The target is a DUF7793 domain-containing protein from Bacteroidota.

Target sequence: MKQIPENVERFEGELGTYWFDENGILCSVSNKILRTLDNVKSNINLIKKISNNTPVCILVYLSRSPQPDKQTRDFVAQQLSSIYKAMAIVSNSSLGSFVINFIFKFQKPSIPMRTFSNEEDAKEWLKQYL

Starting minibinder sequence: GLEALADAVYAFIEREIRAFVASVKAEMAAEDGDDDGNDDAKIAAAIIFGAFEPLDDFVERLEALLTRRFGPSAVDAIIPLLERRLDQ

Co-folded model of the target and the binder:
Amino acid sequence: MKQIPENVERFEGELGTYWFDENGILCSVSNKILRTLDNVKSNINLIKKISNNTPVCILVYLSRSPQPDKQTRDFVAQQLSSIYKAMAIVSNSSLGSFVINFIFKFQKPSIPMRTFSNEEDAKEWLKQYL
Amino acid sequence: GLEALADAVYAFIEREIRAFVASVKAEMAAEDGDDDGNDDAKIAAAIIFGAFEPLDDFVERLEALLTRRFGPSAVDAIIPLLERRLDQ
């Protein structure tokens, strides 16, 4: 599991914990609870509040949670570009990262999105969008 | 050589991923009763939530298939070459 830095302001929500790194990248560790339309809306409002309604580059440490229903998935898909400039996903699996990135190339998300096997490569990639 | 191996593995993985995505899209269409959507964004949303269990199952099965077809070390040795091909 990702260890959240000791010396940063933490923004706690129902779906996870957020903090900004030294470059202004928003980092997130997610809770493993069911995403619903209501808690996703609340989480998006939290992100907009802490980002002053300006799209951010986000780094997500991949974790598993139950598959949300169609309405919730569709809502998130609609909101991505209003919240994020780009998303990097950190995963422990090199093959898994390749598969996800292959999928993204041909099933393109509405924002730049890519998976990495380590945090350092993810942050370097995100810098081009800052 | 190593590049020819990477080409063969990339082609194999591409075929498997496209079949997997097609099966996911078919299941999503059946769930709705009506195919109304841009399934690209739905797959991305599921990955963002980290709750895409069929993807985890697929990756495990793909690793087993690669091991059986190309040998036990092929995945680790060629990942950087596969990533280079994807980025081109």

All structures and outcomes described here are computed predictions, and none has been verified by measurement.

Design 1. With the mutation p.Phe58Met, is the binder predicted to hold the target more tightly or more loosely than the starting sequence does?

Result: Neither; it is predicted to bind about as well. Binder Phe58, in helix 3, rests against target Val99, which methionine only grazes, so a snug fit here appears dispensable. The starting sequence remains the parent sequence, which is replaced only when a design improves on it.

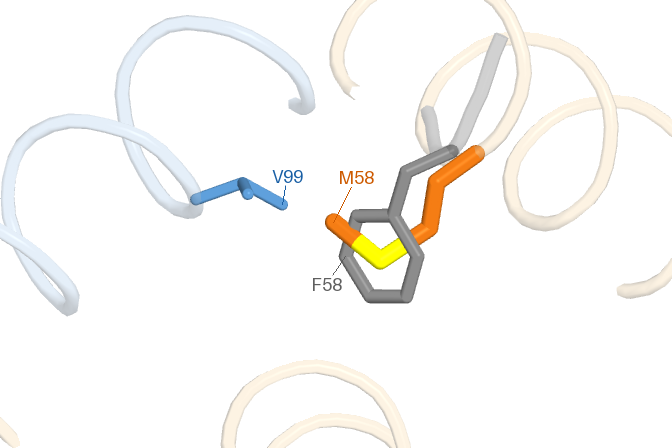
Binder p.Phe58Met beside target Val99, with the old side chain gray, the new one orange and the target blue. Each close-up shows one of several predicted models, with close polar atoms joined by dashes; the text follows the consensus of the predictions, so the two can differ.

Design 2. After p.Leu82Arg, how well is the binder expected to bind?

Result: Less well than before, by prediction. Both side chains reach from helix 4 to target Phe98. Since the contact survives, the likely cost is placing a charge beside a hydrophobic surface that suits leucine.

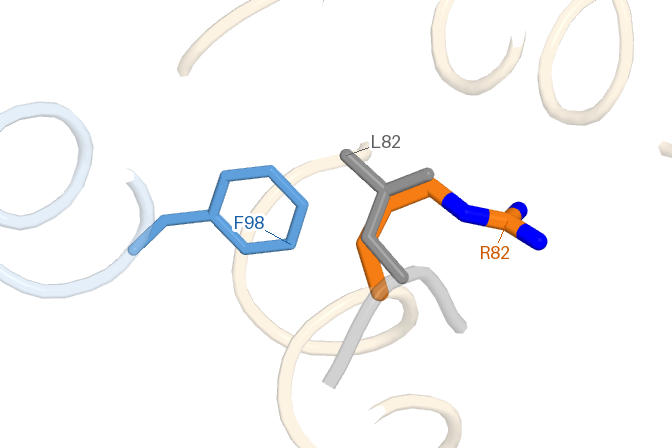
Binder p.Leu82Arg with target Phe98.

Design 3. Is the p.Ile13Val variant predicted to be a stronger binder?

Result: No, its modelled binding is about the same. Valine is one carbon smaller than isoleucine but still meets target Phe98 from helix 1, apparently preserving enough nonpolar contact.

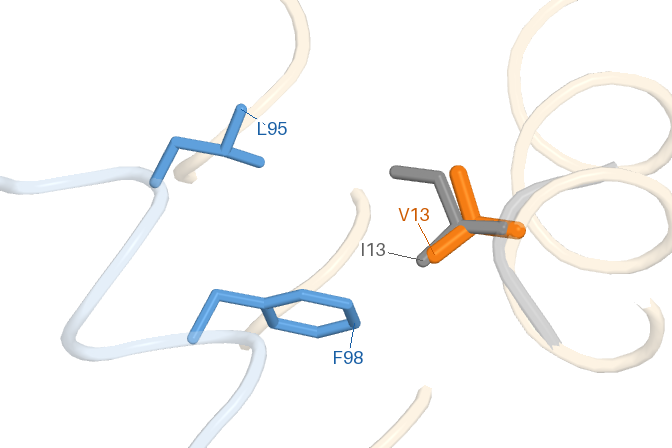
Binder p.Ile13Val with target Leu95 and Phe98.

Design 4. Does p.Phe58Leu lose or gain predicted affinity relative to the parent sequence?

Result: Neither gain nor loss is predicted. Like methionine, leucine gives up most of the ring's contact with target Val99, again suggesting that this position need not be aromatic.

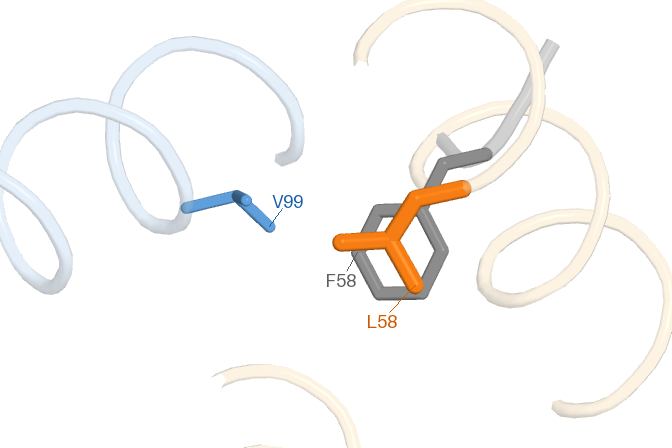
Binder p.Phe58Leu with target Val99.

Design 5. Do p.Phe49Tyr, p.Leu55Ser and p.Leu86Gln together make modelled binding tighter or looser?

Result: Far looser, in the prediction. Binder Tyr49 keeps most of phenylalanine's contacts, exchanging target Pro68 for Val40. Binder Ser55 loses leucine's contact with target Ile100. Binder Gln86 hydrogen-bonds to the backbone of target Phe98 but lets go of target Phe102 and Lys105. Making two leucines polar plausibly erodes hydrophobic packing, though no single mutation can be blamed.

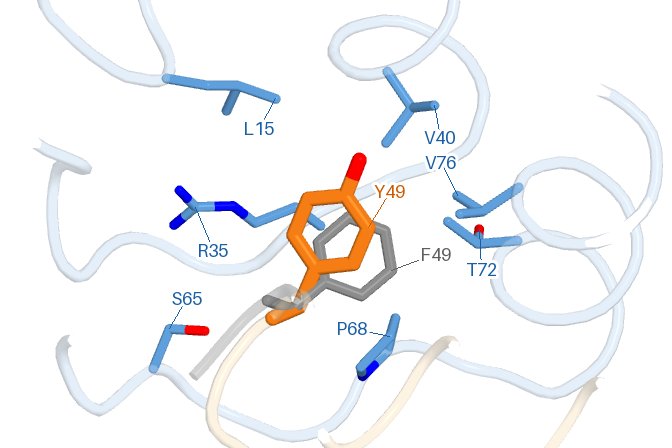
Binder p.Phe49Tyr among target residues including Arg35, Val40, Ser65, Pro68 and Val76.

Design 6. After p.Val75Pro, how well is the binder expected to bind?

Result: About as well as before, by prediction. Neither residue has a lasting contact with the target. Proline often disrupts helices, but this spot in helix 4 seems to tolerate it.

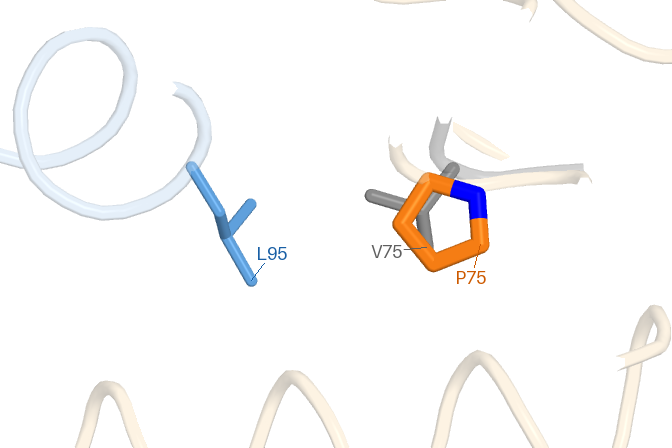
Binder p.Val75Pro with target Leu95.

Design 7. Is the variant with p.Met28Tyr, p.Ala41Ile and p.Glu63Asn predicted to be a stronger binder?

Result: No, it is expected to bind about as well. Binder Tyr28 hydrogen-bonds to target Arg73 and binder Ile41 settles against target Ala77, where their predecessors made only glancing contact. Binder position 63 stays against target Leu95. Added contacts do not guarantee an improvement.

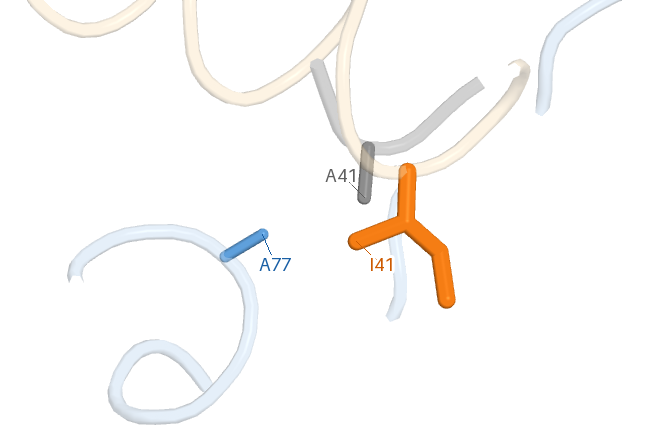
Binder p.Ala41Ile with target Ala77.

Design 8. Does p.Asp56Phe lose or gain predicted affinity?

Result: It gains predicted affinity and becomes the parent sequence. Binder Asp56, in helix 3, forms a salt bridge with target Arg64, whereas phenylalanine lies along target loop residues Leu62, Ser63 and Arg64. Covering this loop with a ring may be worth more than an ion pair that must compete with water. Elsewhere, binder Ala41 gains a backbone hydrogen bond with target Lys108.

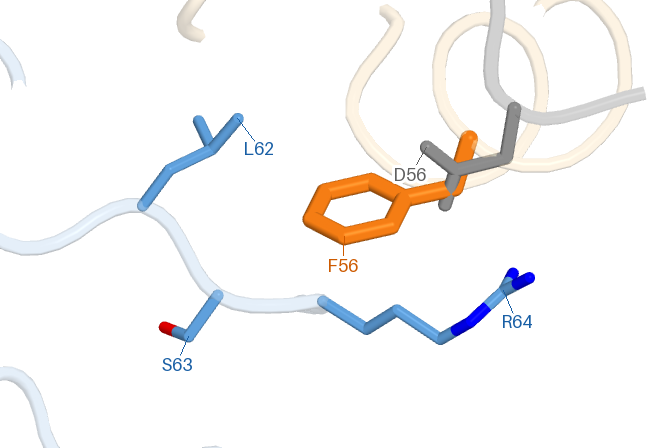
Binder p.Asp56Phe with target Leu62, Ser63 and Arg64.

Design 9. With p.Phe20Tyr, p.Ala46Ser and p.Leu66Ala, is modelled binding tighter or looser than that of the parent sequence?

Result: Neither; modelled binding is similar. Binder positions 20 and 66 lose contact with target Ile103 and Leu95, respectively, while binder Ser46 hydrogen-bonds to target Arg73, which alanine only brushes. These effects may cancel, or each may be small.

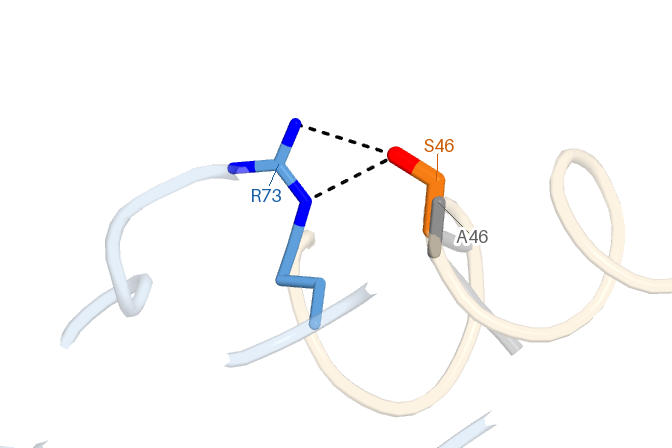
Binder p.Ala46Ser with target Arg73.

Design 10. After p.Tyr10Phe, p.Leu55Ile and p.Phe56Asp, how well is the binder expected to bind?

Result: Less well than before, by prediction. Binder position 10 retains target Phe98 and Phe102, but binder Ile55 scarcely reaches target Ile100. Binder Asp56 trades the ring's loop contacts for the old salt bridge. Undoing design 8 probably contributes, though the other mutations may also matter.

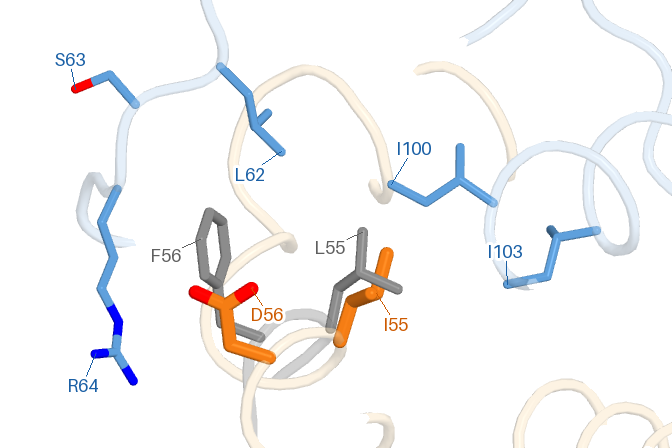
Binder p.Phe56Asp and p.Leu55Ile with target Leu62, Ser63, Arg64, Ile100 and Ile103.

Design 11. Is the variant with p.Gly50Phe, p.Phe52Asn and p.Glu83Gln predicted to be a stronger binder?

Result: Yes, it is predicted to be stronger, and all three mutations join the parent sequence. In helix 2, binder Gly50 offers only a backbone hydrogen bond to target Gln67, whereas phenylalanine nestles among target Arg35, Pro68, Arg73 and Val76. Binder Asn52 hydrogen-bonds to the backbone of target Ser63 and Ser65, which the former ring merely skims; an amide is well suited to exposed loop backbone. Binder position 83 stays peripheral. The credit belongs to the set.

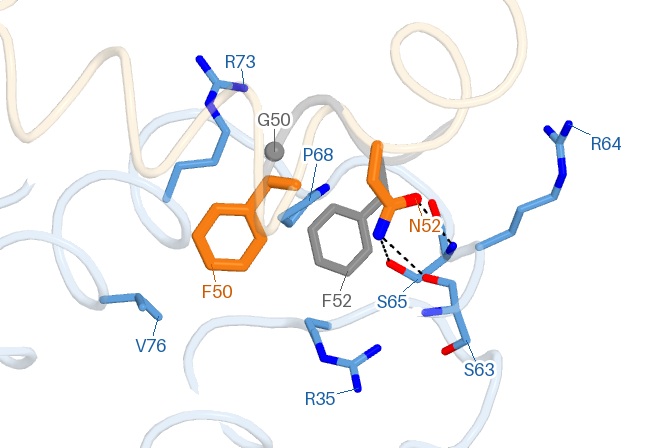
Binder p.Gly50Phe and p.Phe52Asn with target Arg35, Ser63, Arg64, Ser65, Pro68, Arg73 and Val76.

Design 12. Does p.Ile13Ala lose or gain predicted affinity?

Result: Neither gain nor loss is predicted. Alanine surrenders most of isoleucine's contact with target Phe98, but binder Ile17 now meets that ring and may compensate.

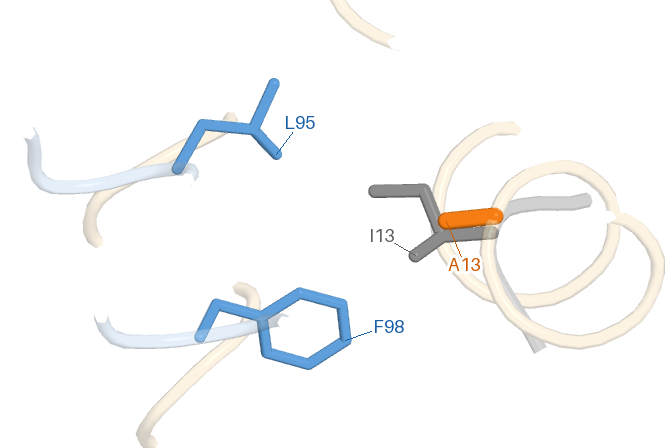
Binder p.Ile13Ala with target Leu95 and Phe98.

Design 13. Is the p.Ile48Leu variant expected to bind more tightly or more loosely?

Result: Neither; it is expected to bind about as well. This helix 2 position keeps target Phe104 and exchanges target Ile100 for Ile89. One hydrophobic partner seems to serve as well as the other.

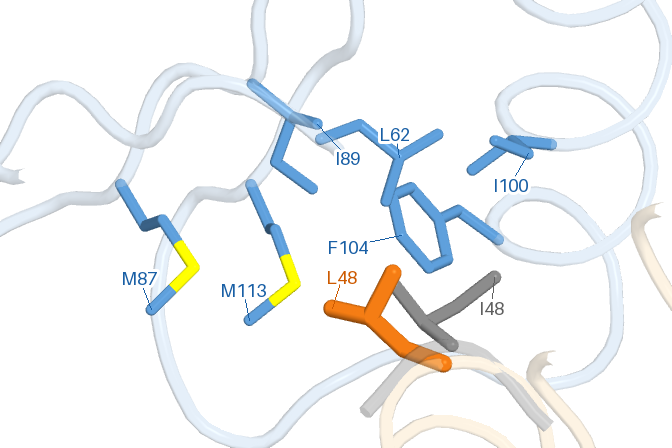
Binder p.Ile48Leu among target residues including Ile89, Ile100 and Phe104.

Design 14. After p.Ala41Gly, how well is the binder expected to bind?

Result: About as well as before, by prediction. Binder Ala41 sits against target Pro109 and Ser110, while glycine only grazes target Lys108. The methyl group apparently contributes little.

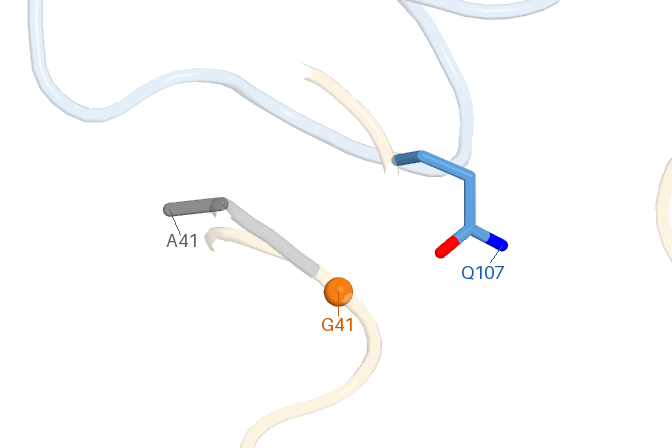
Binder p.Ala41Gly with target Gln107, the old binder overlaid on the new pose.

Design 15. Is the p.Phe50Ala variant predicted to be a stronger binder?

Result: No, its modelled binding is about the same. Alanine retains target Pro68 and Arg73 but loses target Arg35 and Val76, while binder Glu53 gains a salt bridge with target Arg64. The ring therefore seems unnecessary for keeping the gain of design 11.

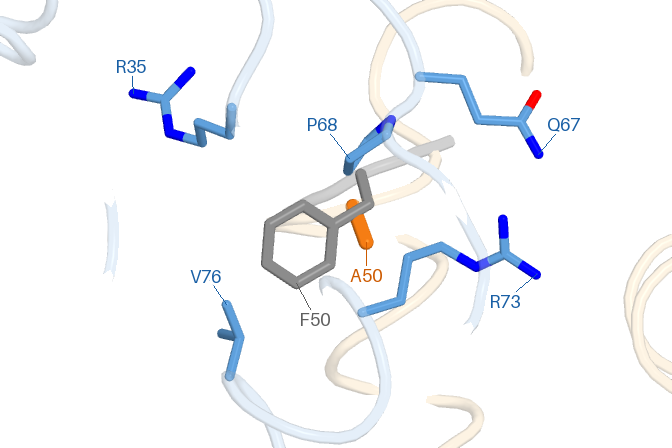
Binder p.Phe50Ala with target Arg35, Gln67, Pro68, Arg73 and Val76.

Design 16. Does the variant with p.Glu14Val, p.Phe50Tyr and p.Phe58Ile lose or gain predicted affinity?

Result: It loses a great deal of predicted affinity. Binder position 14 still meets target Phe102, but binder Tyr50 loses target Arg35 and binder Ile58 loses target Val99. Other helix 1 residues shed contacts with target Phe102, Ile103 and Phe106. Beta-branched valine and isoleucine may strain their helices, or the tyrosine hydroxyl may fit poorly. Binder positions 50 and 58 tolerate other substitutions, so the cause remains unresolved.

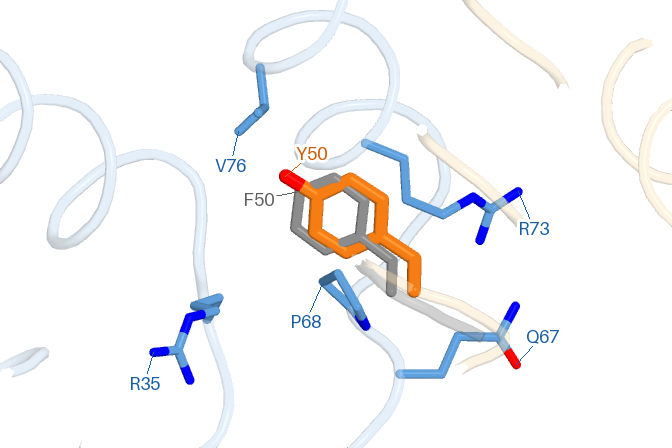
Binder p.Phe50Tyr with target Arg35, Gln67, Pro68, Arg73 and Val76.

Design 17. Is the p.Ala46Arg variant expected to bind more tightly or more loosely?

Result: More tightly, in the prediction, and it becomes the parent sequence. The local contacts do not explain this: alanine hardly meets target Arg73, and arginine brings a like charge close to it. Binder Asp36 gains a salt bridge with target Lys70, which might help, although further like-charge pairs also appear.

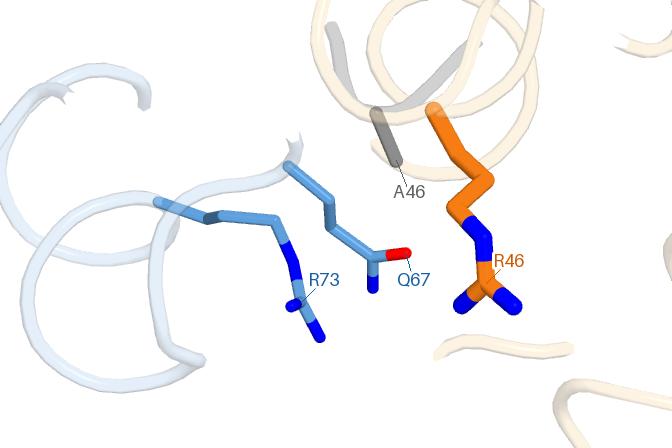
Binder p.Ala46Arg with target Gln67 and Arg73.

Design 18. After p.Phe56Asp alone, how well is the binder expected to bind?

Result: Less well than before, by prediction, so binder Phe56 stays. The salt bridge with target Arg64 returns at the expense of packing along target Leu62 to Arg64, and binder Asn52 loses its hydrogen bond to target Ser65. This isolated reversal supports the inference that the loop is better served by a ring than by a small acid.

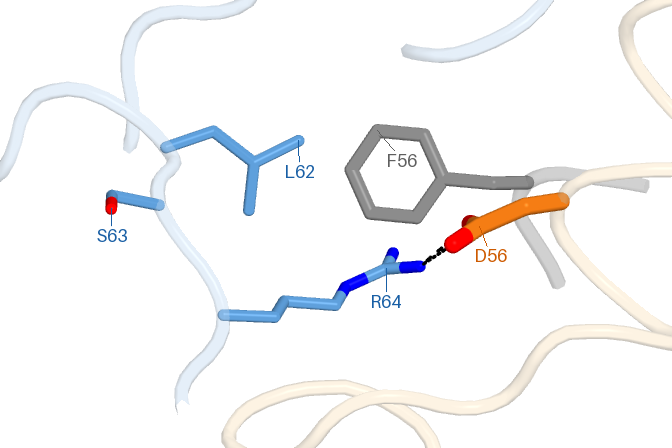
Binder p.Phe56Asp with target Leu62, Ser63 and Arg64.

The best overall is design 17, which carries p.Ala46Arg, p.Gly50Phe, p.Phe52Asn, p.Asp56Phe and p.Glu83Gln and is predicted to bind far better than the starting sequence.

Final sequence: GLEALADAVYAFIEREIRAFVASVKAEMAAEDGDDDGNDDAKIAARIIFFANEPLFDFVERLEALLTRRFGPSAVDAIIPLLQRRLDQ

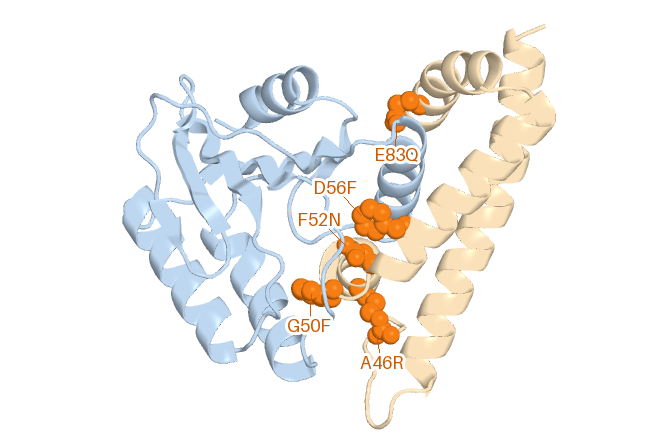
The final complex, with the target pale blue, the binder pale orange and side chains that differ from the start as orange spheres.

The predictions favor a binder that covers the target's hydrophobic helix, from Leu95 to Phe106, with largely nonpolar side chains, including binder Tyr10, Ile17, Val21, Ile48, Leu55, Val59, Leu82 and Leu86. At the target loop from Leu62 to Ser65, they most clearly favor binder phenylalanine over aspartate at position 56. They also favor binder Arg46, for unclear reasons, and the backbone-binding amide of binder Asn52 as part of a set with Phe50 and Gln83. Binder positions 13, 41 and 50 each accept smaller residues, position 48 accepts leucine, and position 58 accepts leucine or methionine.

In the binder, the predictions argue against arginine at 82 and aspartate at 56. They strongly disfavor two combinations whose members are untested alone: Tyr49 with polar Ser55 and Gln86, and Tyr50 with beta-branched Val14 and Ile58.